Scientist: The target is a bacterial methylated-DNA--protein-cysteine methyltransferase.

Target sequence: MVEVLALLVDRLQTPIGELLIVADRDGKLRTIDWTDHEARMRQLLDRYYGKGAYTLQSARDPGGLTSAMRAYFKGDIGAIDRLPIDESAGTAFQRSVWRALRRIPKGKTISYAELAKRIGKPKAVRAAGLANGQNPISIVVPCHRVIGSNGTLTGYGGGLPRKKWLLEHEGALAAKLF

Starting binder: MKEISAEEFRKIINKIKEGKFNPQNPLYVPEMDAFTYQKGDEEYFVLASELSEEDKKYLEELLKKQ

Backbone model:
């Protein structure tokens, strides 16, 4: 018998667009992405769980996850810190990067070189950056907290305006005084 | 994860066109301006800035078929 992964999806309006929040039936996050990037979200789901090996069903606030994300956008930045995530996706290297991302405190950023150091592979800066960008769980696994060593934002799967907004929202970038 | 040169990647593209290779899970990663794909348990990437316009155009078409 082939078991199909039954996933639950909810939507959340935010100041920077509509989020898709995808959880399993145990209430663990599997994906967070933006609705204007739904094709990318499906590419990531296919990549990590197998094309044809999962289903998506609408649900309200699965596992309380939508409520927690809403609180984050309303200013409770710490609401996302302990949200349950599934850690089975990706390669061992990708998982080591994503675990290191969750250790970056709100209000802080690190460089791609520092990320590579933290995972014990200081020469693998490009590979760490690629794994950072392959993150399936936006915001909660905070790939937006990694920037260039010269302070440039580089890229973000949801677009640079969103990356800037998230960093300002978290206090990692100073908002303009005027 | 292994970086490959644009020249090595062109050989991969030729194999794809000939039906001799089907890359698993191709993905464009804007953070690094790179194309990635899987072969078995290995991941590979090539920087988009190193690719010829012909190869970039082919990759864009390949990604649209996902």
């Amino acid at each position: 018998m082939v078991e199909v992964l039954a996933l639950l999806v909810d939507r959340l309006q935010t100041p920077i667009g509509e989020l898709l929040i995808v959880a399993d039936r145990d209430g663990k996050l599997r994906t967070i992405d933006w609705t204007d990037h739904e094709a990318r979200m499906r590419q990531l789901l296919d990549r990590y769980y197998g094309k044809g090996a999962y289903t998506l069903q609408s649900a309200r606030d699965p596992g309380g996850l939508t409520s927690a994300m809403r609180a984050y956008f309303k200013g409770d930045i710490g609401a996302i810190d302990r949200l349950p995530i599934d850690e089975s996706a990706g390669t061992a290297f990708q998982r080591s990067v994503w675990r290191a991302l969750r250790r970056i405190p709100k209000g802080k950023t690190i460089s791609y070189a520092e990320l590579a150091k933290r995972i014990g592979k200081p020469k693998a800066v490009r590979a760490a950056g690629l794994a950072n960008g392959q993150n399936p769980i936006s915001i909660v696994v905070p790939c937006h907290r990694v920037i260039g060593s010269n302070g440039t934002l580089t890229g973000y799967g949801g677009g640079l305006p969103r990356k800037k907004w998230l960093l300002e929202h978290e206090g990692a970038l100073a908002a303009k005084l005027f | 994860m292994k970086e490959i040169s644009a020249e090595e990647f062109r050989k991969i593209i030729n194999k794809i066109k000939e039906g001799k290779f089907n890359p698993q899970n191709p993905l464009y990663v804007p953070e690094m301006d790179a194309f990635t794909y899987q072969k078995g348990d290995e991941e590979y990437f090539v920087l988009a800035s190193e690719l010829s316009e012909e190869d970039k155009k082919y990759l864009e078409e390949l990604l649209k078929k996902q």

All structures and binding effects here are computed predictions, not experimental findings.

The first round changes the binder's V to D at position 29 and Q to R at 66. Strand residue V29 packs against the target's L130 and G133, while Q66 grazes its Q43. What happens?

Colleague: Predicted affinity falls, and the model cannot place the binder reliably. A charge against leucine is probably costly, though either substitution could be responsible.

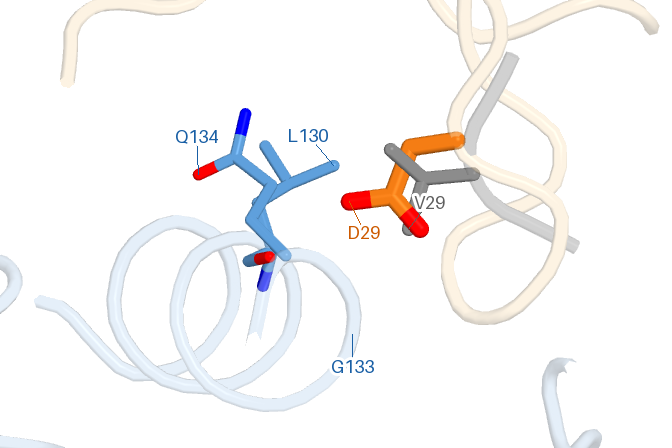
V to D at 29 overlaid on the parent pose near L130, G133 and Q134, with the old side chain gray, the new one orange and target residues blue. Throughout, dashed lines are the polar contacts of just the one model drawn; only those that persist from model to model count as bonds in the text.

Scientist: What about M to Y at 32 and F to T at 45? Loop residue M32 lies against the target's R126, G129 and L130, and strand residue F45 against R126 and L130.

Colleague: The variant ranks lower, with no dependable pose. Tyrosine is stiffer than methionine and threonine much smaller than phenylalanine, so both may fit that helix less closely.

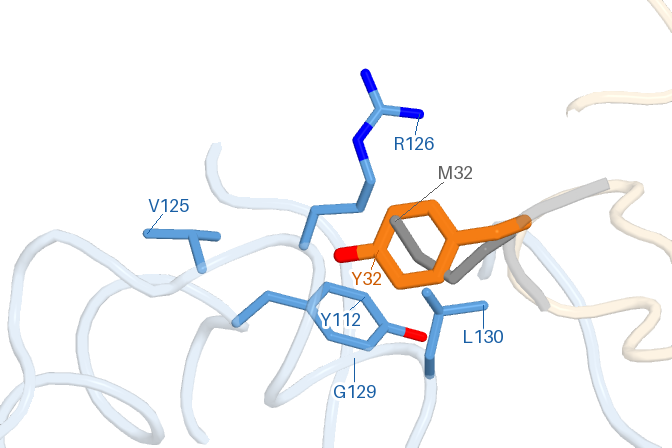
M to Y at 32, with the target's R126, G129 and L130.

Scientist: Take P to Q at 30 and A to V at 34. Proline brushes the target's G155–G157 loop, and alanine just reaches its L130.

Colleague: This is expected to be a weaker binder, its placement uncertain. Such light contacts explain little, although proline may brace the binder's loop.

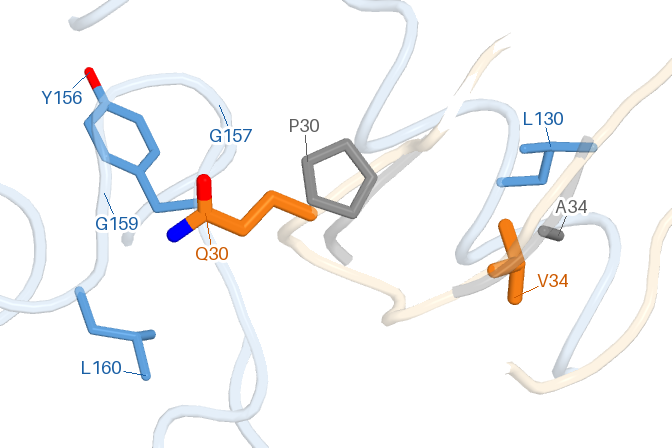
P to Q at 30 and A to V at 34, near the target's L130, Y156 and G157.

Scientist: Next come E to D at 3, V to L at 29 and E to I at 31. E3 forms a salt bridge with the target's R126, and V29 covers L130 and G133. Loop residue E31 rests on the target's G133, G155 and Y156 and hydrogen-bonds to the G157 backbone.

Colleague: Together they are predicted to impair binding, and no clear pose emerges. Isoleucine's side chain cannot hydrogen-bond, and the shorter aspartate may struggle to reach R126.

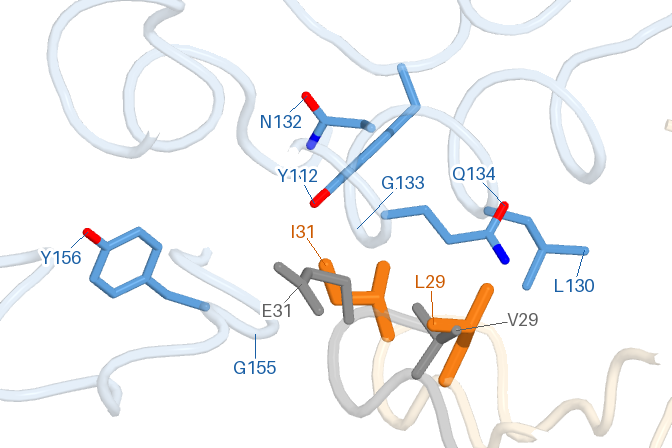
E to I at 31 and V to L at 29, near the target's L130, G133 and Y156.

Scientist: And E to K at 3, E to A at 31 and F to L at 45? These residues meet the target's R126, glycine-rich loop and R126/L130 patch, respectively.

Colleague: Binding is less likely, by the model, which leaves the arrangement unresolved. Lysine could repel R126, while alanine and leucine offer less packing surface.

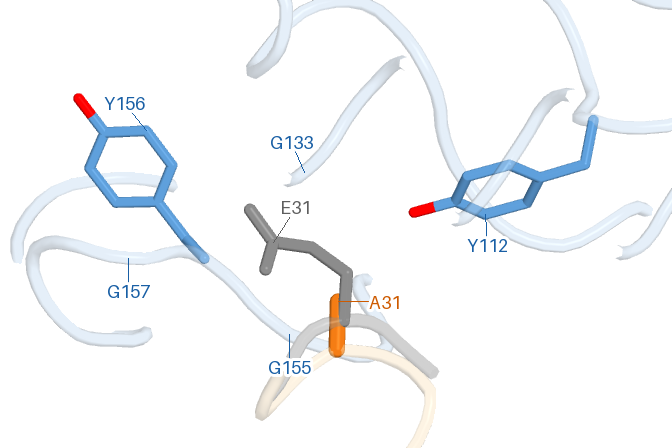
E to A at 31 overlaid on the parent pose, beside the target's G155, Y156 and G157.

Scientist: Consider E to L at 43 and F to Q at 45, on one strand. The binder's E43 pairs with the target's R47 and hydrogen-bonds to Q134, while F45 covers R126 and L130.

Colleague: That ranks lower and has no trustworthy pose. It plausibly reverses the local chemistry, putting a greasy group among polar partners and an amide against leucine.

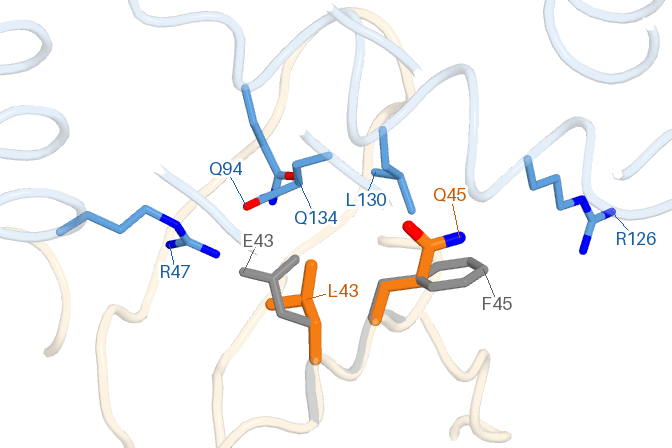
E to L at 43 and F to Q at 45 overlaid on the parent pose, near the target's R47, L130 and Q134.

Scientist: How about N to Q at 25, A to M at 34 and E to W at 43? Loop residue N25 touches the target's R47 and makes a backbone hydrogen bond there. A34 skims L130, and E43 engages R47 and Q134.

Colleague: Predicted affinity drops, without a settled pose. All three side chains grow, so crowding is possible.

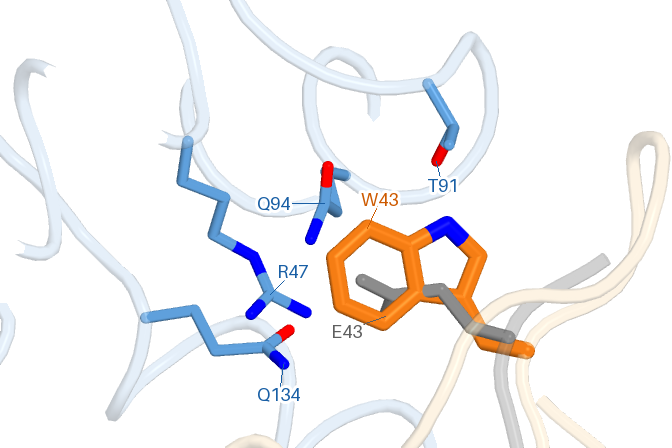
E to W at 43 overlaid on the parent pose, near the target's R47, Q94 and Q134.

Scientist: Suppose we take N to D at 25, E to Q at 43 and F to L at 45. The first two contact the target's R47, and the third its R126 and L130.

Colleague: A weaker binder is expected, with its docking in doubt. Glutamine keeps glutamate's shape without the charge, and leucine lacks the broad ring; either loss might matter.

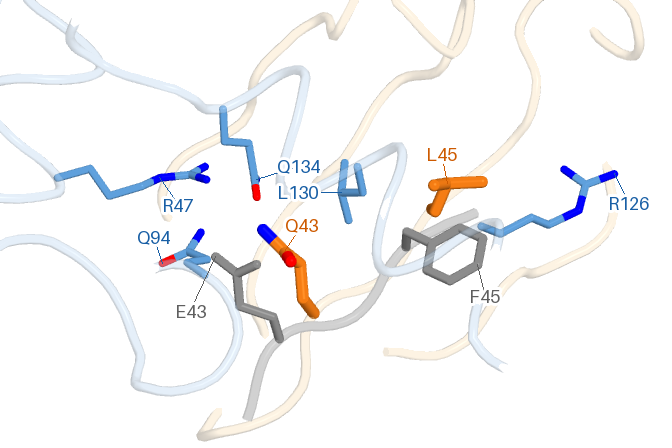
E to Q at 43 and F to L at 45, with the target's R47, R126 and L130.

Scientist: What of V to I at 29, where valine meets the target's L130 and G133, with E to T at 43, where glutamate reaches R47 and Q134?

Colleague: The pair is predicted to impair binding, and the geometry is unclear. Threonine is probably too short for those partners, so isoleucine cannot be judged alone.

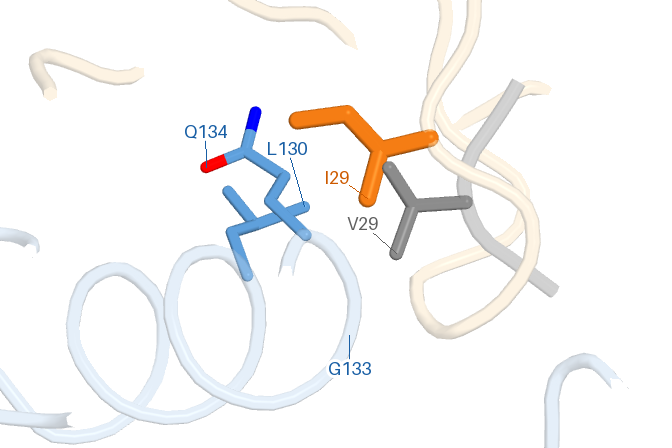
V to I at 29 overlaid on the parent pose, beside the target's L130 and G133.

Scientist: Now N to D at 25 and V to T at 29. Asparagine lies against the target's R47, and valine against L130 and G133.

Colleague: It ranks below the parent sequence, with no convincing pose. Threonine resembles valine, but its hydroxyl may suit that nonpolar patch poorly.

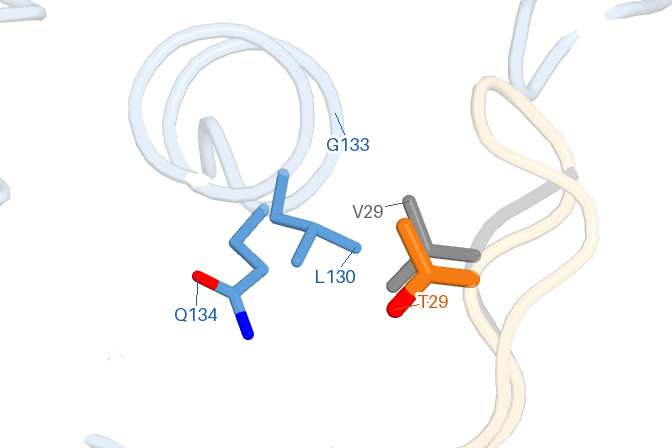
V to T at 29 overlaid on the parent pose, beside the target's L130 and G133.

Scientist: And L to A at 27 with M to L at 32? Strand residue L27 nestles against the target's L44 and R47, and M32 against R126, G129 and L130.

Colleague: The model makes binding less likely and finds no firm placement. Alanine may leave a gap, and branched leucine may fit less well than flexible methionine. Nothing so far is carried forward.

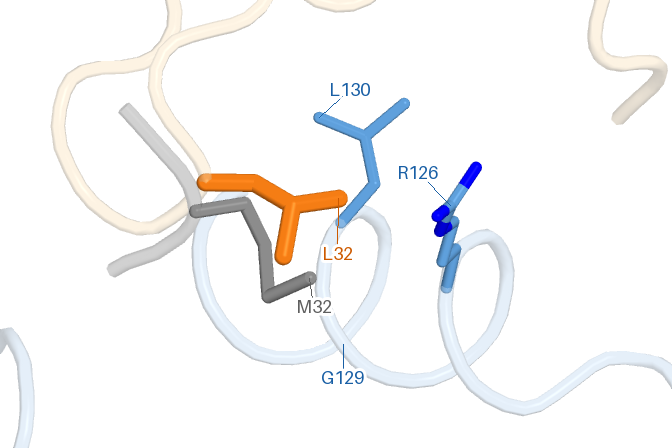
M to L at 32, with the target's R126, G129 and L130.

Scientist: Take I to L at 16, N to D at 22 and T to N at 36. Helical I16 and loop residue N22 make no lasting target contact. Strand residue T36 only grazes the target's R47, L130 and Q134.

Colleague: Predicted affinity rises sharply, and this becomes the parent sequence. N36 hydrogen-bonds to the target's R47 and packs against L130, while L16 and D22 still make no lasting contact. The binder's Q24 gains backbone hydrogen bonds to the target's Q43 and R47 and touches D46, though the binder's E43 loses its salt bridge. Asparagine's amide probably reaches polar partners better than threonine's hydroxyl, but the other substitutions could help through the fold.

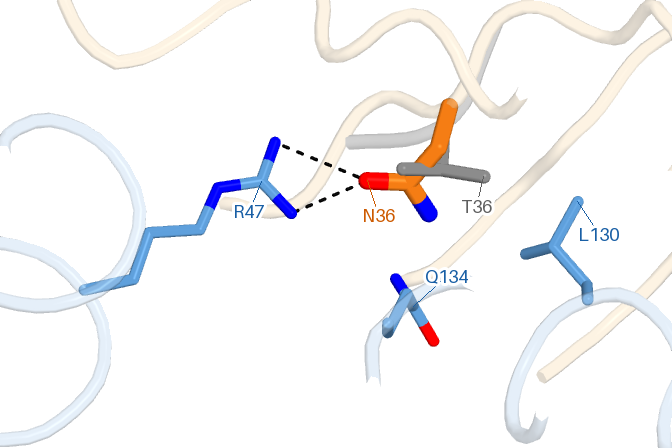
T to N at 36, with the target's R47, L130 and Q134.

Scientist: From there, what about Q to K at 38 and Q to L at 66? Strand residue Q38 brushes the target's R47, Q94 and Q134. Terminal Q66 now hydrogen-bonds to the target's Q43.

Colleague: This is expected to be a much weaker binder, and its pose is unreliable. Leucine lacks glutamine's hydrogen-bonding amide, and lysine brings positive charge near R47. This round cannot separate the two.

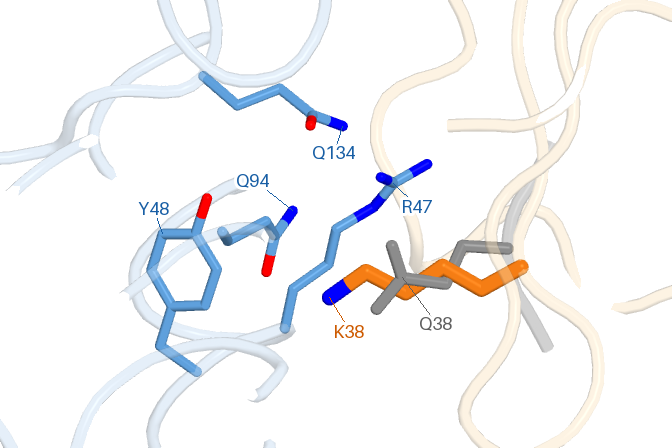
Q to K at 38 overlaid on the parent pose, near the target's R47, Q94 and Q134.

Scientist: Next is P to L at 26 with E to D at 31. Strand residue P26 makes a backbone hydrogen bond to the target's Q43, and E31 lies along G133, G155 and Y156, bonding to the G157 backbone.

Colleague: It ranks far lower, with no secure pose. Aspartate keeps the charge but is one carbon shorter, so it may fall short of G157.

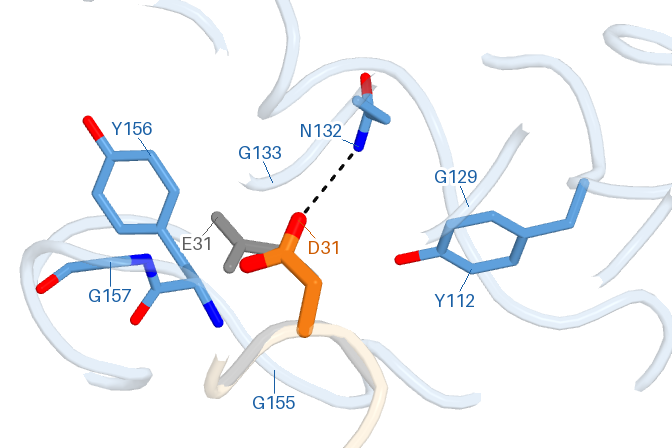
E to D at 31, with the target's G133, Y156 and G157.

Scientist: How about K to A at 15, Q to S at 24 and P to L at 26? Helical K15 has no steady target contact. Loop residue Q24 touches the target's D46 and R47 and makes backbone bonds to Q43 and R47; P26 also bonds to Q43.

Colleague: Predicted affinity falls steeply. A15 makes no steady contact, and S24 and L26 keep just their backbone bonds to the target's Q43. The binder's E43 regains its salt bridge, but N25 loses a hydrogen bond to the target's R47 and P30 leaves Y156. Serine may support the loop less well, though losing K15 could also affect the fold.

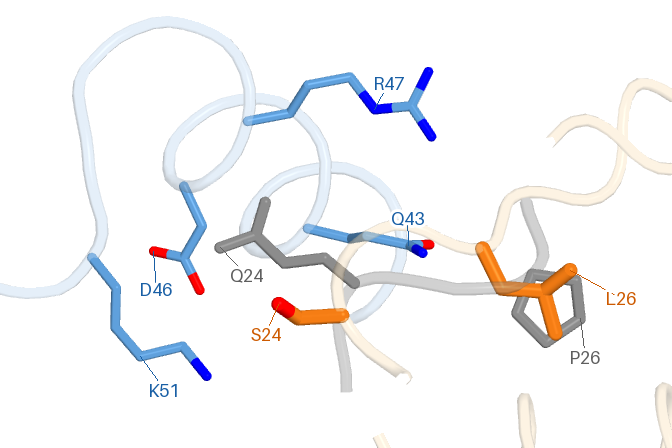
Q to S at 24 and P to L at 26, near the target's Q43, D46 and R47.

Scientist: And P to L at 26 together with Q to K at 38? Proline has that backbone bond to the target's Q43, and glutamine lightly touches R47, Q94 and Q134.

Colleague: These are predicted to improve binding, and both are carried forward. L26 keeps the backbone bond, and K38 packs against the target's R47. The binder's E43 recovers its salt bridge, N25 gains a backbone bond to R47, and M32 reaches the target's Y112. Q24 gives up its D46 and R47 contacts. Lysine's long stem may lie along the arginine while nearby E43 offsets the charge. Neither substitution is isolated, and both appear in lower-ranked variants, so their companions evidently matter.

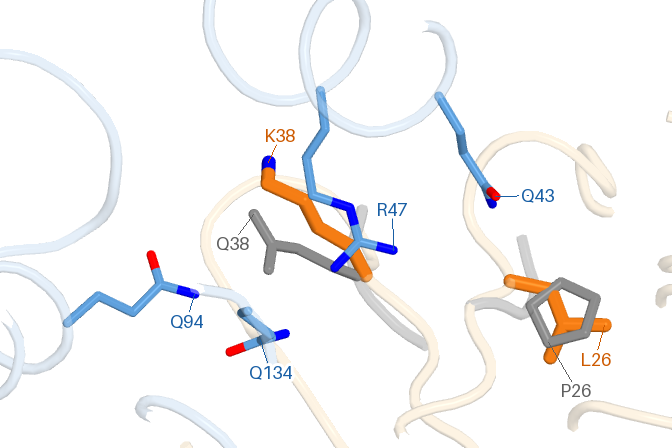
P to L at 26 and Q to K at 38, with the target's Q43, R47 and Q134.

Scientist: Which design ranks highest overall?

Colleague: That one, far above the start and with a confidently modelled interface. It carries L16, D22, L26, N36 and K38.

Final binder: MKEISAEEFRKIINKLKEGKFDPQNLLYVPEMDAFNYKKGDEEYFVLASELSEEDKKYLEELLKKQ

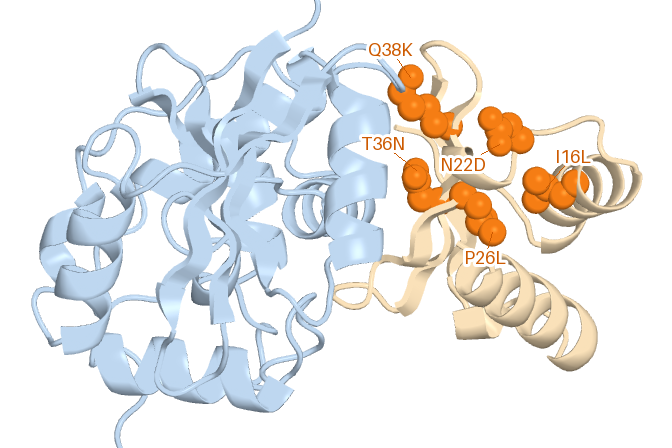
The final complex, with the target pale blue, the binder pale orange and side chains differing from the start as orange spheres.

Scientist: So what does this target want from a binder?

Colleague: The predictions favor nonpolar cover for the target helix around L130, supplied by the binder's M1, V29, M32 and F45, with L27 against the target's L44 and R47. They favor long acidic side chains at binder positions 3, 31 and 43, reaching the target's R126, G157 backbone and R47, respectively, with P30 against its Y156 and G157. The binder's N36 offers an amide to the target's R47 and Q134, K38 adds packing on R47, and the backbone at 24–26 bonds to the target's Q43 and R47.

They disfavor variants that shrink or add polarity to the nonpolar residues, or that shorten, neutralize or reverse those acids. Even conservative substitutions appear in lower-ranked designs. Because substitutions always come in groups here, each single-position preference remains an inference.